Antibody Fv variants against a Pseudomonas MarR family transcriptional regulator

Target sequence: MEAFFFGYQAFTAKADEMLARRGLSRVHHRILFFIARYPGLSMKELLGYLGVSKQALNIPLRQLLEMHLVTSLAAEDDKRKRVLGFTDEGAKLELALRREQAKLLQRAFADAGEAAVNGWLQVNQALGNSRQAGLGDS

Starting Fv: VH: QVQLVQSGAEVKKPGSSVKVSCKASGGSLNNYVISWVRQAPGQGLEWMGGISRYYKTTNYAQKFQGRVTITADESTSTAYMELSSLRSEDTAVYYCARQYVGLEYFFQIWGQGTMVTVSS VL: DIQMTQSPSTLSASVGDRVTITCRASRDEYVPIAWYQQKPGKAPKLLIYLHELRYSGVPSRFSGSGSGTEFTLTISSLQPDDFATYYCQQTINPPFATFGGGTKVEIK

Backbone model:
Amino acid sequence: MEAFFFGYQAFTAKADEMLARRGLSRVHHRILFFIARYPGLSMKELLGYLGVSKQALNIPLRQLLEMHLVTSLAAEDDKRKRVLGFTDEGAKLELALRREQAKLLQRAFADAGEAAVNGWLQVNQALGNSRQAGLGDS
Amino acid sequence: QVQLVQSGAEVKKPGSSVKVSCKASGGSLNNYVISWVRQAPGQGLEWMGGISRYYKTTNYAQKFQGRVTITADESTSTAYMELSSLRSEDTAVYYCARQYVGLEYFFQIWGQGTMVTVSS
Amino acid sequence: DIQMTQSPSTLSASVGDRVTITCRASRDEYVPIAWYQQKPGKAPKLLIYLHELRYSGVPSRFSGSGSGTEFTLTISSLQPDDFATYYCQQTINPPFATFGGGTKVEIK
Repeated sequence: MEAFFFGYQAFTAKADEMLARRGLSRVHHRILFFIARYPGLSMKELLGYLGVSKQALNIPLRQLLEMHLVTSLAAEDDKRKRVLGFTDEGAKLELALRREQAKLLQRAFADAGEAAVNGWLQVNQALGNSRQAGLGDS
Repeated sequence: QVQLVQSGAEVKKPGSSVKVSCKASGGSLNNYVISWVRQAPGQGLEWMGGISRYYKTTNYAQKFQGRVTITADESTSTAYMELSSLRSEDTAVYYCARQYVGLEYFFQIWGQGTMVTVSS
Repeated sequence: DIQMTQSPSTLSASVGDRVTITCRASRDEYVPIAWYQQKPGKAPKLLIYLHELRYSGVPSRFSGSGSGTEFTLTISSLQPDDFATYYCQQTINPPFATFGGGTKVEIK
């Protein structure tokens, strides 16, 4: 239990500082992460990935839009569908956050070695499967 | 140290198939992404396809769709790429590369390459 | 589809020179770029990822920069070991990767 908490705290520490300087939090980072991971991300898909209600998403997403970090445009194939993307500044912010986390992981992987990295992936896969209640996990 | 060790060079006739293997030595292919990239003599790098052991998905470049099959054997930590209906322009060095999940944008570990020559 | 155009295709330089290689994407998809070094008969090696982050063990004379559709790899003082071909790369919707055409750095 403790290793997971302290590892996560270390993993997020620098990113949290960078976000806080802009008045942003981890929920904003999760939005930026999924926009980066899945180009052309729809609002429906974002809600699915975050596992939150539309109400819980509305305020943090509006903040990112008002700060000119993200865009929300009508989809080419369905004008009622909203597609999320980056502005130049939003893309720069997300990439800067990702670099800090990548540096930490690169050092940790080098220190721990191949077998530990594989075990860490296996544990995280098992945890992720158990969270997805609709997929028949144990 | 993880090394990706590929099968040896092959000479093939046009119209035949080739199957190249890629084995993790000192490590694993489980829970990773394995891609195949080829390079024709004097030419650049071309991504062919990849298999994600973590997401349990397989993807192919459109150019190779229908001719390429990528598989993996978890028990032997070996990935395979099979290219069918070979042509002379398929003469190339074929590389496998392992990608960390979450960093599958980039190819961190590469095999030594396998030369495949297609000649009549 | 995204095309990656590298320039120059060939560059002649001397030991100690500052070398700059340019990579241009046909469209800005806001996805990260990487740089690879390849010597004849060898597999590529990752140098730079996430636009400017050096991979483990890469000498500090290698640096990456750029944003949008234009990116550069700089070697601040060329060493004998740096004569090789360099490739840029982007991945859209992992694992679908696109490579640039390459830049060969040759001894002058």

The site on this DNA-binding regulator was mostly helical. The light chain (LC) met target Pro39, Phe86 to Ala91 and Leu95 to Gln106, while the heavy chain (HC) met Ala36, Arg37 and Glu114 to Gln125. Numbering is sequential along each chain; binder residues carry HC or LC, and unprefixed residues are the target's. All structures and binding effects here were computed, not measured. Each mutant was built on and compared with the incumbent, the best design so far.

Mutant 1. LC Y30D, L50F and S56L gave a large predicted loss. In CDR-L1, LC Tyr30 had rested on Phe86, Thr87 and Ala91 and hydrogen-bonded to Asp88. In CDR-L2, LC Leu50 had lain against Leu95, Arg98 and Arg99, while LC Ser56 only grazed Gln106. No reliable pose emerged, so repulsion between the new aspartate and Asp88 remained a conjecture.

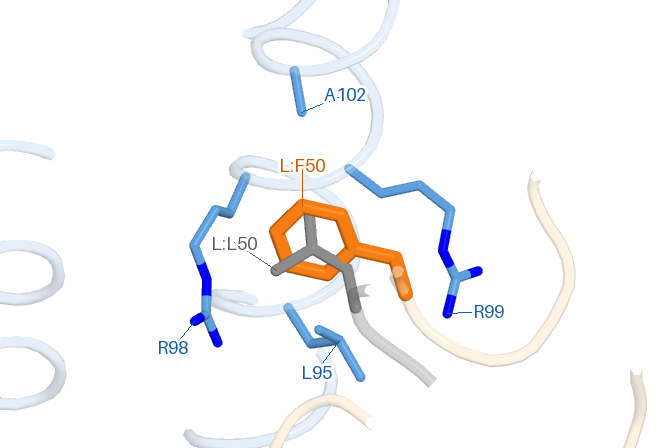
LC L50F near target Leu95, Arg98, Arg99 and Ala102, with the old side chain gray, the new one orange and the target blue. In every panel, a dashed line is a polar contact in that particular model; some don't hold up in repeat predictions, and the text doesn't count them.

Mutant 2. HC Y55W with LC Y55K ranked far worse. The CDR-H2 tryptophan traded a faint contact with Arg37 for packing against Gln132. The CDR-L2 lysine lost the tyrosine's slight contact with Gln106, and LC Tyr49 lost its hydrogen bond there. These modest changes did not explain so large a drop.

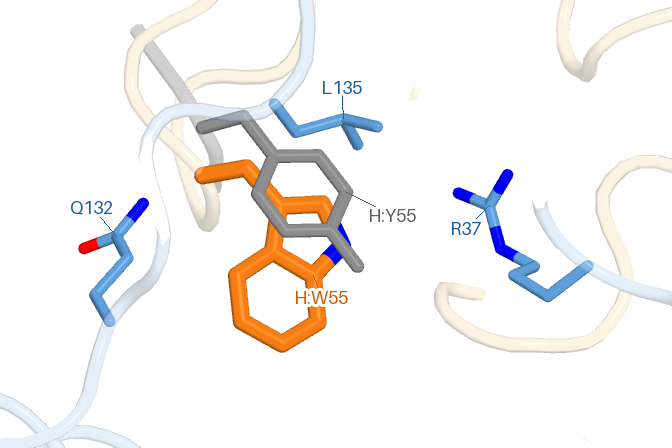
HC Y55W with target Arg37, Gln132 and Leu135.

Mutant 3. LC Y30H and V31R were predicted to be advantageous, and the mutant became the incumbent. LC His30 kept the contacts with Phe86, Ala91 and Asp88, losing Thr87. Where valine had made no steady contact, LC Arg31 lay against Ala36 and hydrogen-bonded to the Ile35 and Ala36 backbone. Its long, hydrogen-donating side chain plausibly suited those carbonyls, though neither replacement was tested alone. Elsewhere, HC Asn31 reached Leu121 and LC Ile92 reached Pro39, while the HC Glu104 salt bridge to Arg37 disappeared.

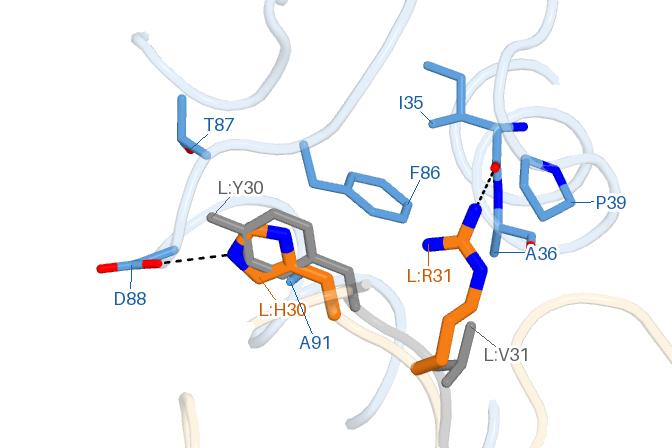
LC Y30H and V31R with target Ile35, Ala36, Phe86, Asp88 and Ala91.

Mutant 4. With HC N31H and LC L50Q, predicted affinity was much lower. In CDR-H1, histidine kept the Leu121 contact, added Gln122 and exchanged a hydrogen bond to Asn118 for one to Gln125. LC Gln50 added a hydrogen bond to the Arg99 backbone but left Leu95. Losing that hydrophobic contact may have outweighed the polar additions, which included the restored HC Glu104 salt bridge.

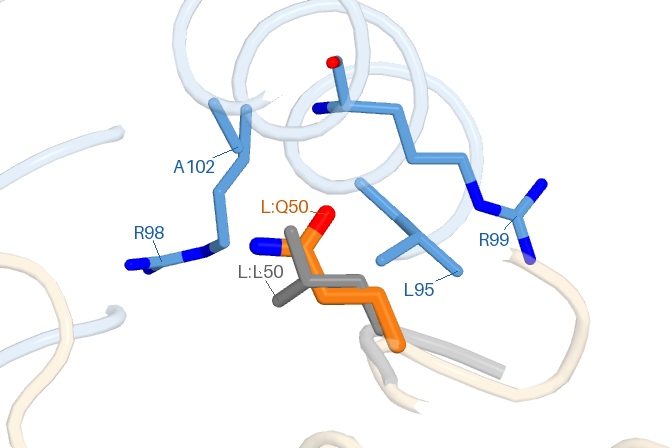
LC L50Q with target Leu95, Arg98, Arg99 and Ala102.

Mutant 5. HC G26L and R98L with LC L50Y ranked about level, leaving the incumbent in place. HC Leu26, like glycine, only brushed Glu114, and removing HC Arg98 from CDR-H3 erased a salt bridge to that residue. LC Tyr50 kept the leucine's packing and added Ala102, but lost the backbone hydrogen bond to Arg99. The pose shifted: HC Asn31 now hydrogen-bonded to Glu114, perhaps compensating, while LC His30 left Phe86 and Asp88.

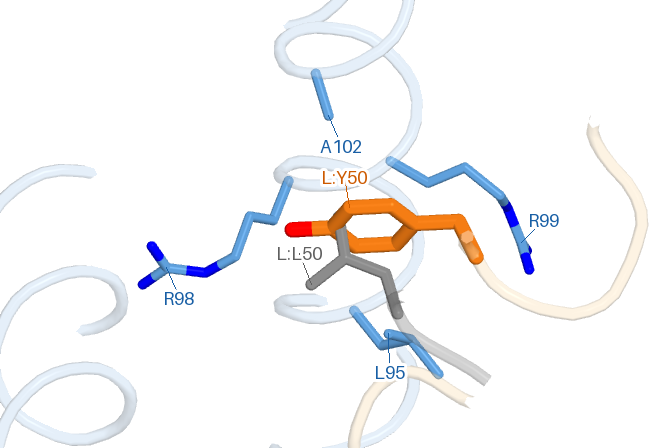
LC L50Y with target Leu95, Arg98, Arg99 and Ala102.

Mutant 6. LC L50E and H51W were predicted to be severely damaging. Both original residues had touched Leu95, and the mutant could not be placed with confidence. A carboxylate beside that leucine, or the bulk of tryptophan, may have fitted poorly.

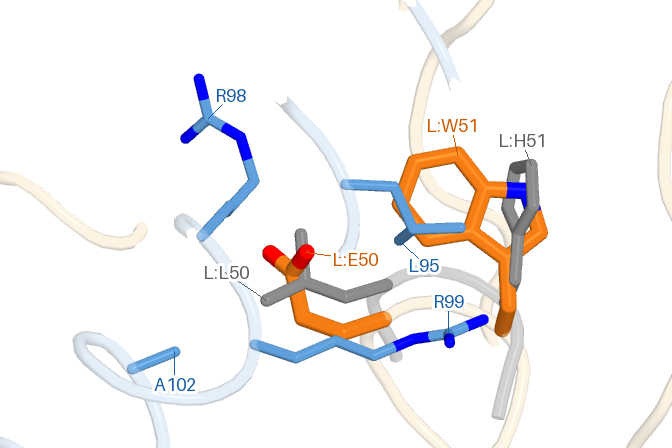
LC L50E and H51W with target Leu95, Arg98, Arg99 and Ala102.

Mutant 7. A large predicted loss followed HC Y32N and R98Q. In CDR-H1, HC Tyr32 had hydrogen-bonded to Glu114 and covered Leu121; the shorter asparagine merely skimmed Asn118. Glutamine could not supply the arginine's salt bridge, and HC Tyr100 left Phe109. Giving up both polar links to Glu114 was a plausible cause.

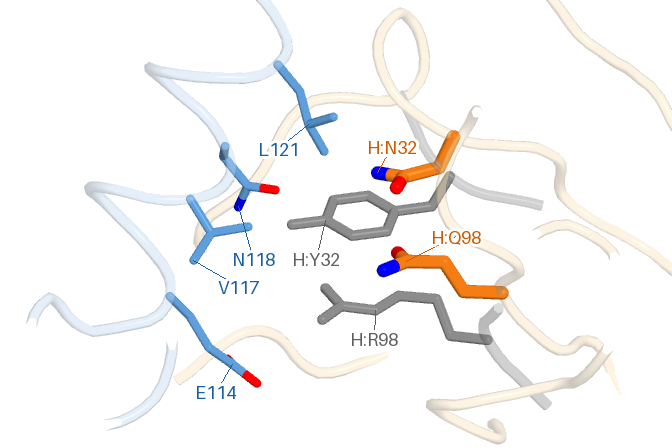
HC Y32N and R98Q with target Glu114, Val117, Asn118 and Leu121.

Mutant 8. HC Y32D with LC P94Y ranked worse. The aspartate lost the tyrosine's contacts and brought a negative charge near Glu114, probably an unfavorable pairing. In CDR-L3, tyrosine lay against Arg37 as proline had. HC Tyr100 moved from Phe109 to Glu114, HC Leu103 took up Phe109, and LC Ile92 lost Pro39.

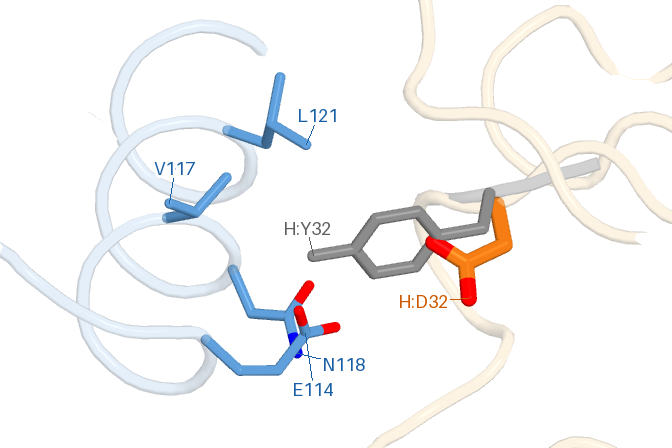
HC Y32D with target Glu114, Val117, Asn118 and Leu121.

Mutant 9. Predicted affinity was lower for HC G27R and Y54D with LC I92L. HC Arg27 found no steady partner where glycine had grazed Glu114. In CDR-H2, HC Tyr54 had lain against Gln125 and hydrogen-bonded to it through its backbone; aspartate did neither. LC Leu92 held Pro39 more loosely, and LC Arg31 gained Pro39 but lost its bond to Ile35. The reduced contact at both ends of the site may explain the decline.

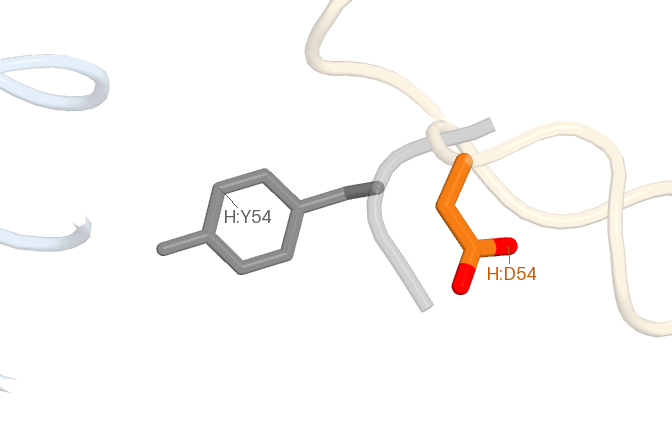
HC Y54D, with the old binder laid onto the new pose and no target residue close enough to draw.

Mutant 10. LC R31L and L50R ranked far worse. No dependable pose was found. Leucine lacked the side-chain donors that had reached the Ile35 and Ala36 backbone, and the new arginine would presumably have faced the like charges of Arg98 and Arg99.

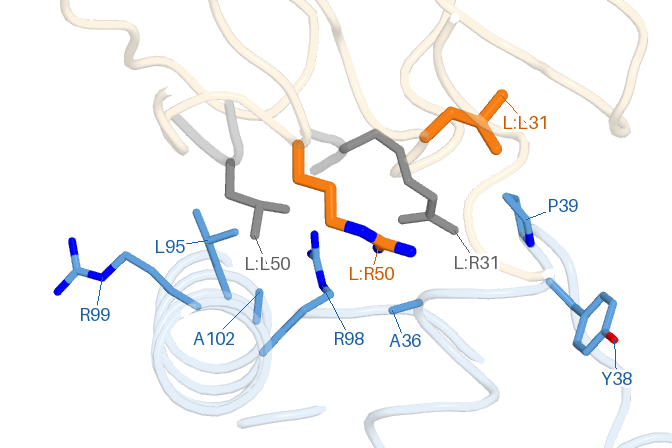
LC R31L and L50R with target Ala36, Pro39, Leu95, Arg98 and Arg99.

Mutant 11. HC R98Q with LC L50D and E52Y produced a large predicted loss. The replacements removed the binder's salt-bridge partners for Glu114 and Arg99, along with the leucine facing Leu95. Without a trustworthy pose, the contacts could not single out a cause.

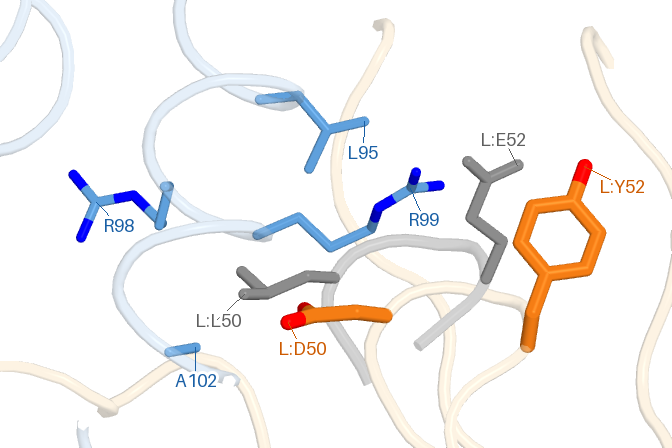
LC L50D and E52Y with target Leu95, Arg98, Arg99 and Ala102.

Mutant 12. HC G27Y and Y105D with LC S56Q were predicted to be tolerated, without displacing the incumbent. HC Tyr27 spread over Glu114, Ala115 and Asn118. In CDR-H3, aspartate swapped the tyrosine's hydrogen bond to the Ala36 backbone for a salt bridge to target Arg98. LC Gln56 touched Gln106 as serine had, and HC Glu104 regained Arg37. Lost contacts with Gln125, Phe86 and Ile35 may have offset these additions.

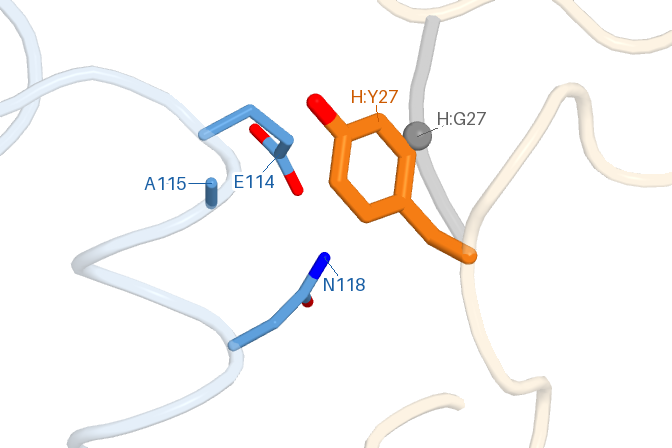
HC G27Y with target Glu114, Ala115 and Asn118.

Mutant 13. HC Y32H and Y105I with LC I92L left predicted affinity essentially unchanged, and the incumbent stayed. HC His32 hydrogen-bonded to Asn118 in place of the tyrosine's contacts with Glu114 and Leu121. HC Ile105 lost Ala36, LC Leu92 lost Pro39 and LC Arg31 loosened, while LC Leu53 gained Ala102. The contacts did not explain why so many losses were tolerated.

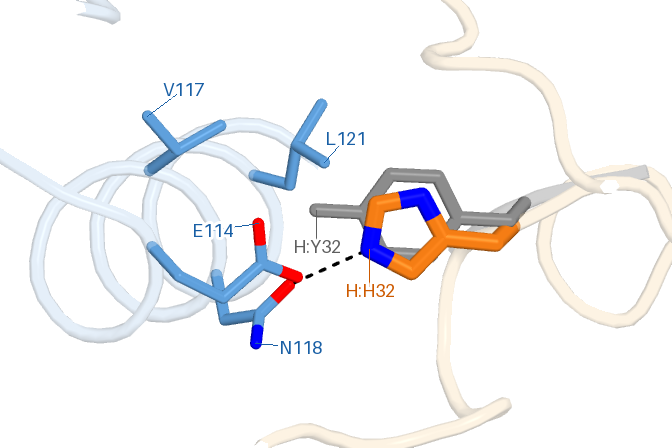
HC Y32H with target Glu114, Val117, Asn118 and Leu121.

Mutant 14. HC S28T with LC H51T and Y55Q gave a predicted gain and became the incumbent. In CDR-H1, threonine settled against Asn118, which serine had only grazed, perhaps through its extra methyl group. The smaller LC Thr51 brushed Leu95 and Arg99, and LC Pro32 now met Leu95. LC Gln55 made no steady contact, and LC Tyr49 lost its bond to Gln106. No single replacement could be credited.

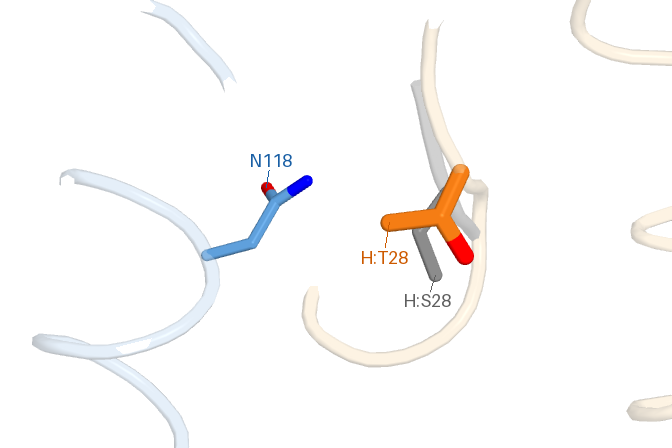
HC S28T with target Asn118.

Mutant 15. HC N30Y and Y54F ranked worse. In CDR-H1, the new tyrosine touched and hydrogen-bonded to Gln125, where asparagine had made no steady contact. HC Phe54 kept its packing and the bond from its own backbone, but lost the hydrogen bond to the Gln125 backbone. The missing hydroxyl may have mattered, or the added ring may have crowded the site.

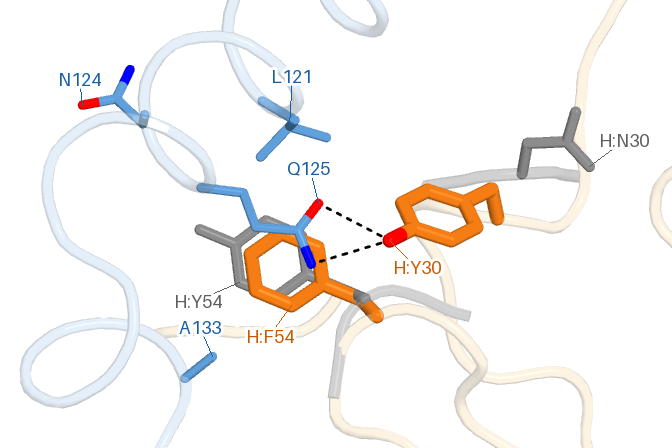
HC N30Y and Y54F with target Leu121, Asn124, Gln125 and Ala133.

The best design was mutant 14, carrying HC S28T and LC Y30H, V31R, H51T and Y55Q. It ranked far better than the start, with a confidently predicted interface.

Final Fv: VH: QVQLVQSGAEVKKPGSSVKVSCKASGGTLNNYVISWVRQAPGQGLEWMGGISRYYKTTNYAQKFQGRVTITADESTSTAYMELSSLRSEDTAVYYCARQYVGLEYFFQIWGQGTMVTVSS VL: DIQMTQSPSTLSASVGDRVTITCRASRDEHRPIAWYQQKPGKAPKLLIYLTELRQSGVPSRFSGSGSGTEFTLTISSLQPDDFATYYCQQTINPPFATFGGGTKVEIK

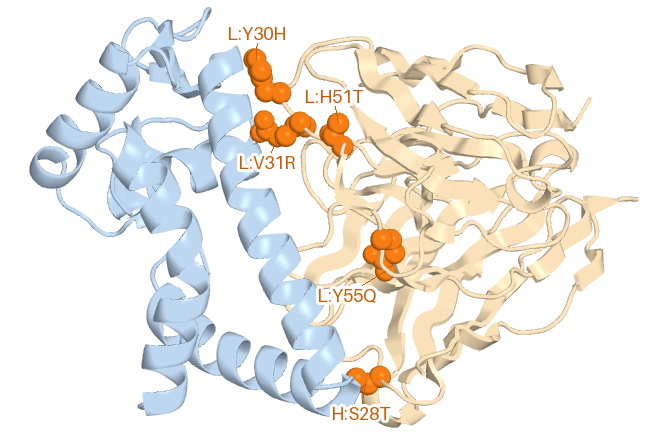
The final complex, with the target pale blue, the binder pale orange and side chains differing from the start as orange spheres.

Because replacements always came in groups, the preferences at individual positions were inferences. On the light chain, the predictions favored a hydrogen-bonding ring at LC 30 for Phe86, Ala91 and Asp88, arginine at LC 31 for the Ile35 and Ala36 backbone, and glutamate at LC 52 for Arg99. Leucine at LC 50 suited Leu95 and the aliphatic stems of Arg98 and Arg99. Tyrosine was tolerated there in a shifted pose, but phenylalanine, glutamine and charged residues appeared only in large predicted losses.

On the heavy chain, the predictions favored threonine at HC 28 for Asn118, tyrosine or possibly histidine at HC 32, and tyrosine at HC 54 for Gln125. Glu114 appeared to want a polar partner, usually HC Arg98, while HC 105 accepted varied chemistry. The changes to avoid were acids near Glu114 or Asp88, charge facing Leu95, and small polar residues in place of the rings at HC 32 and 54.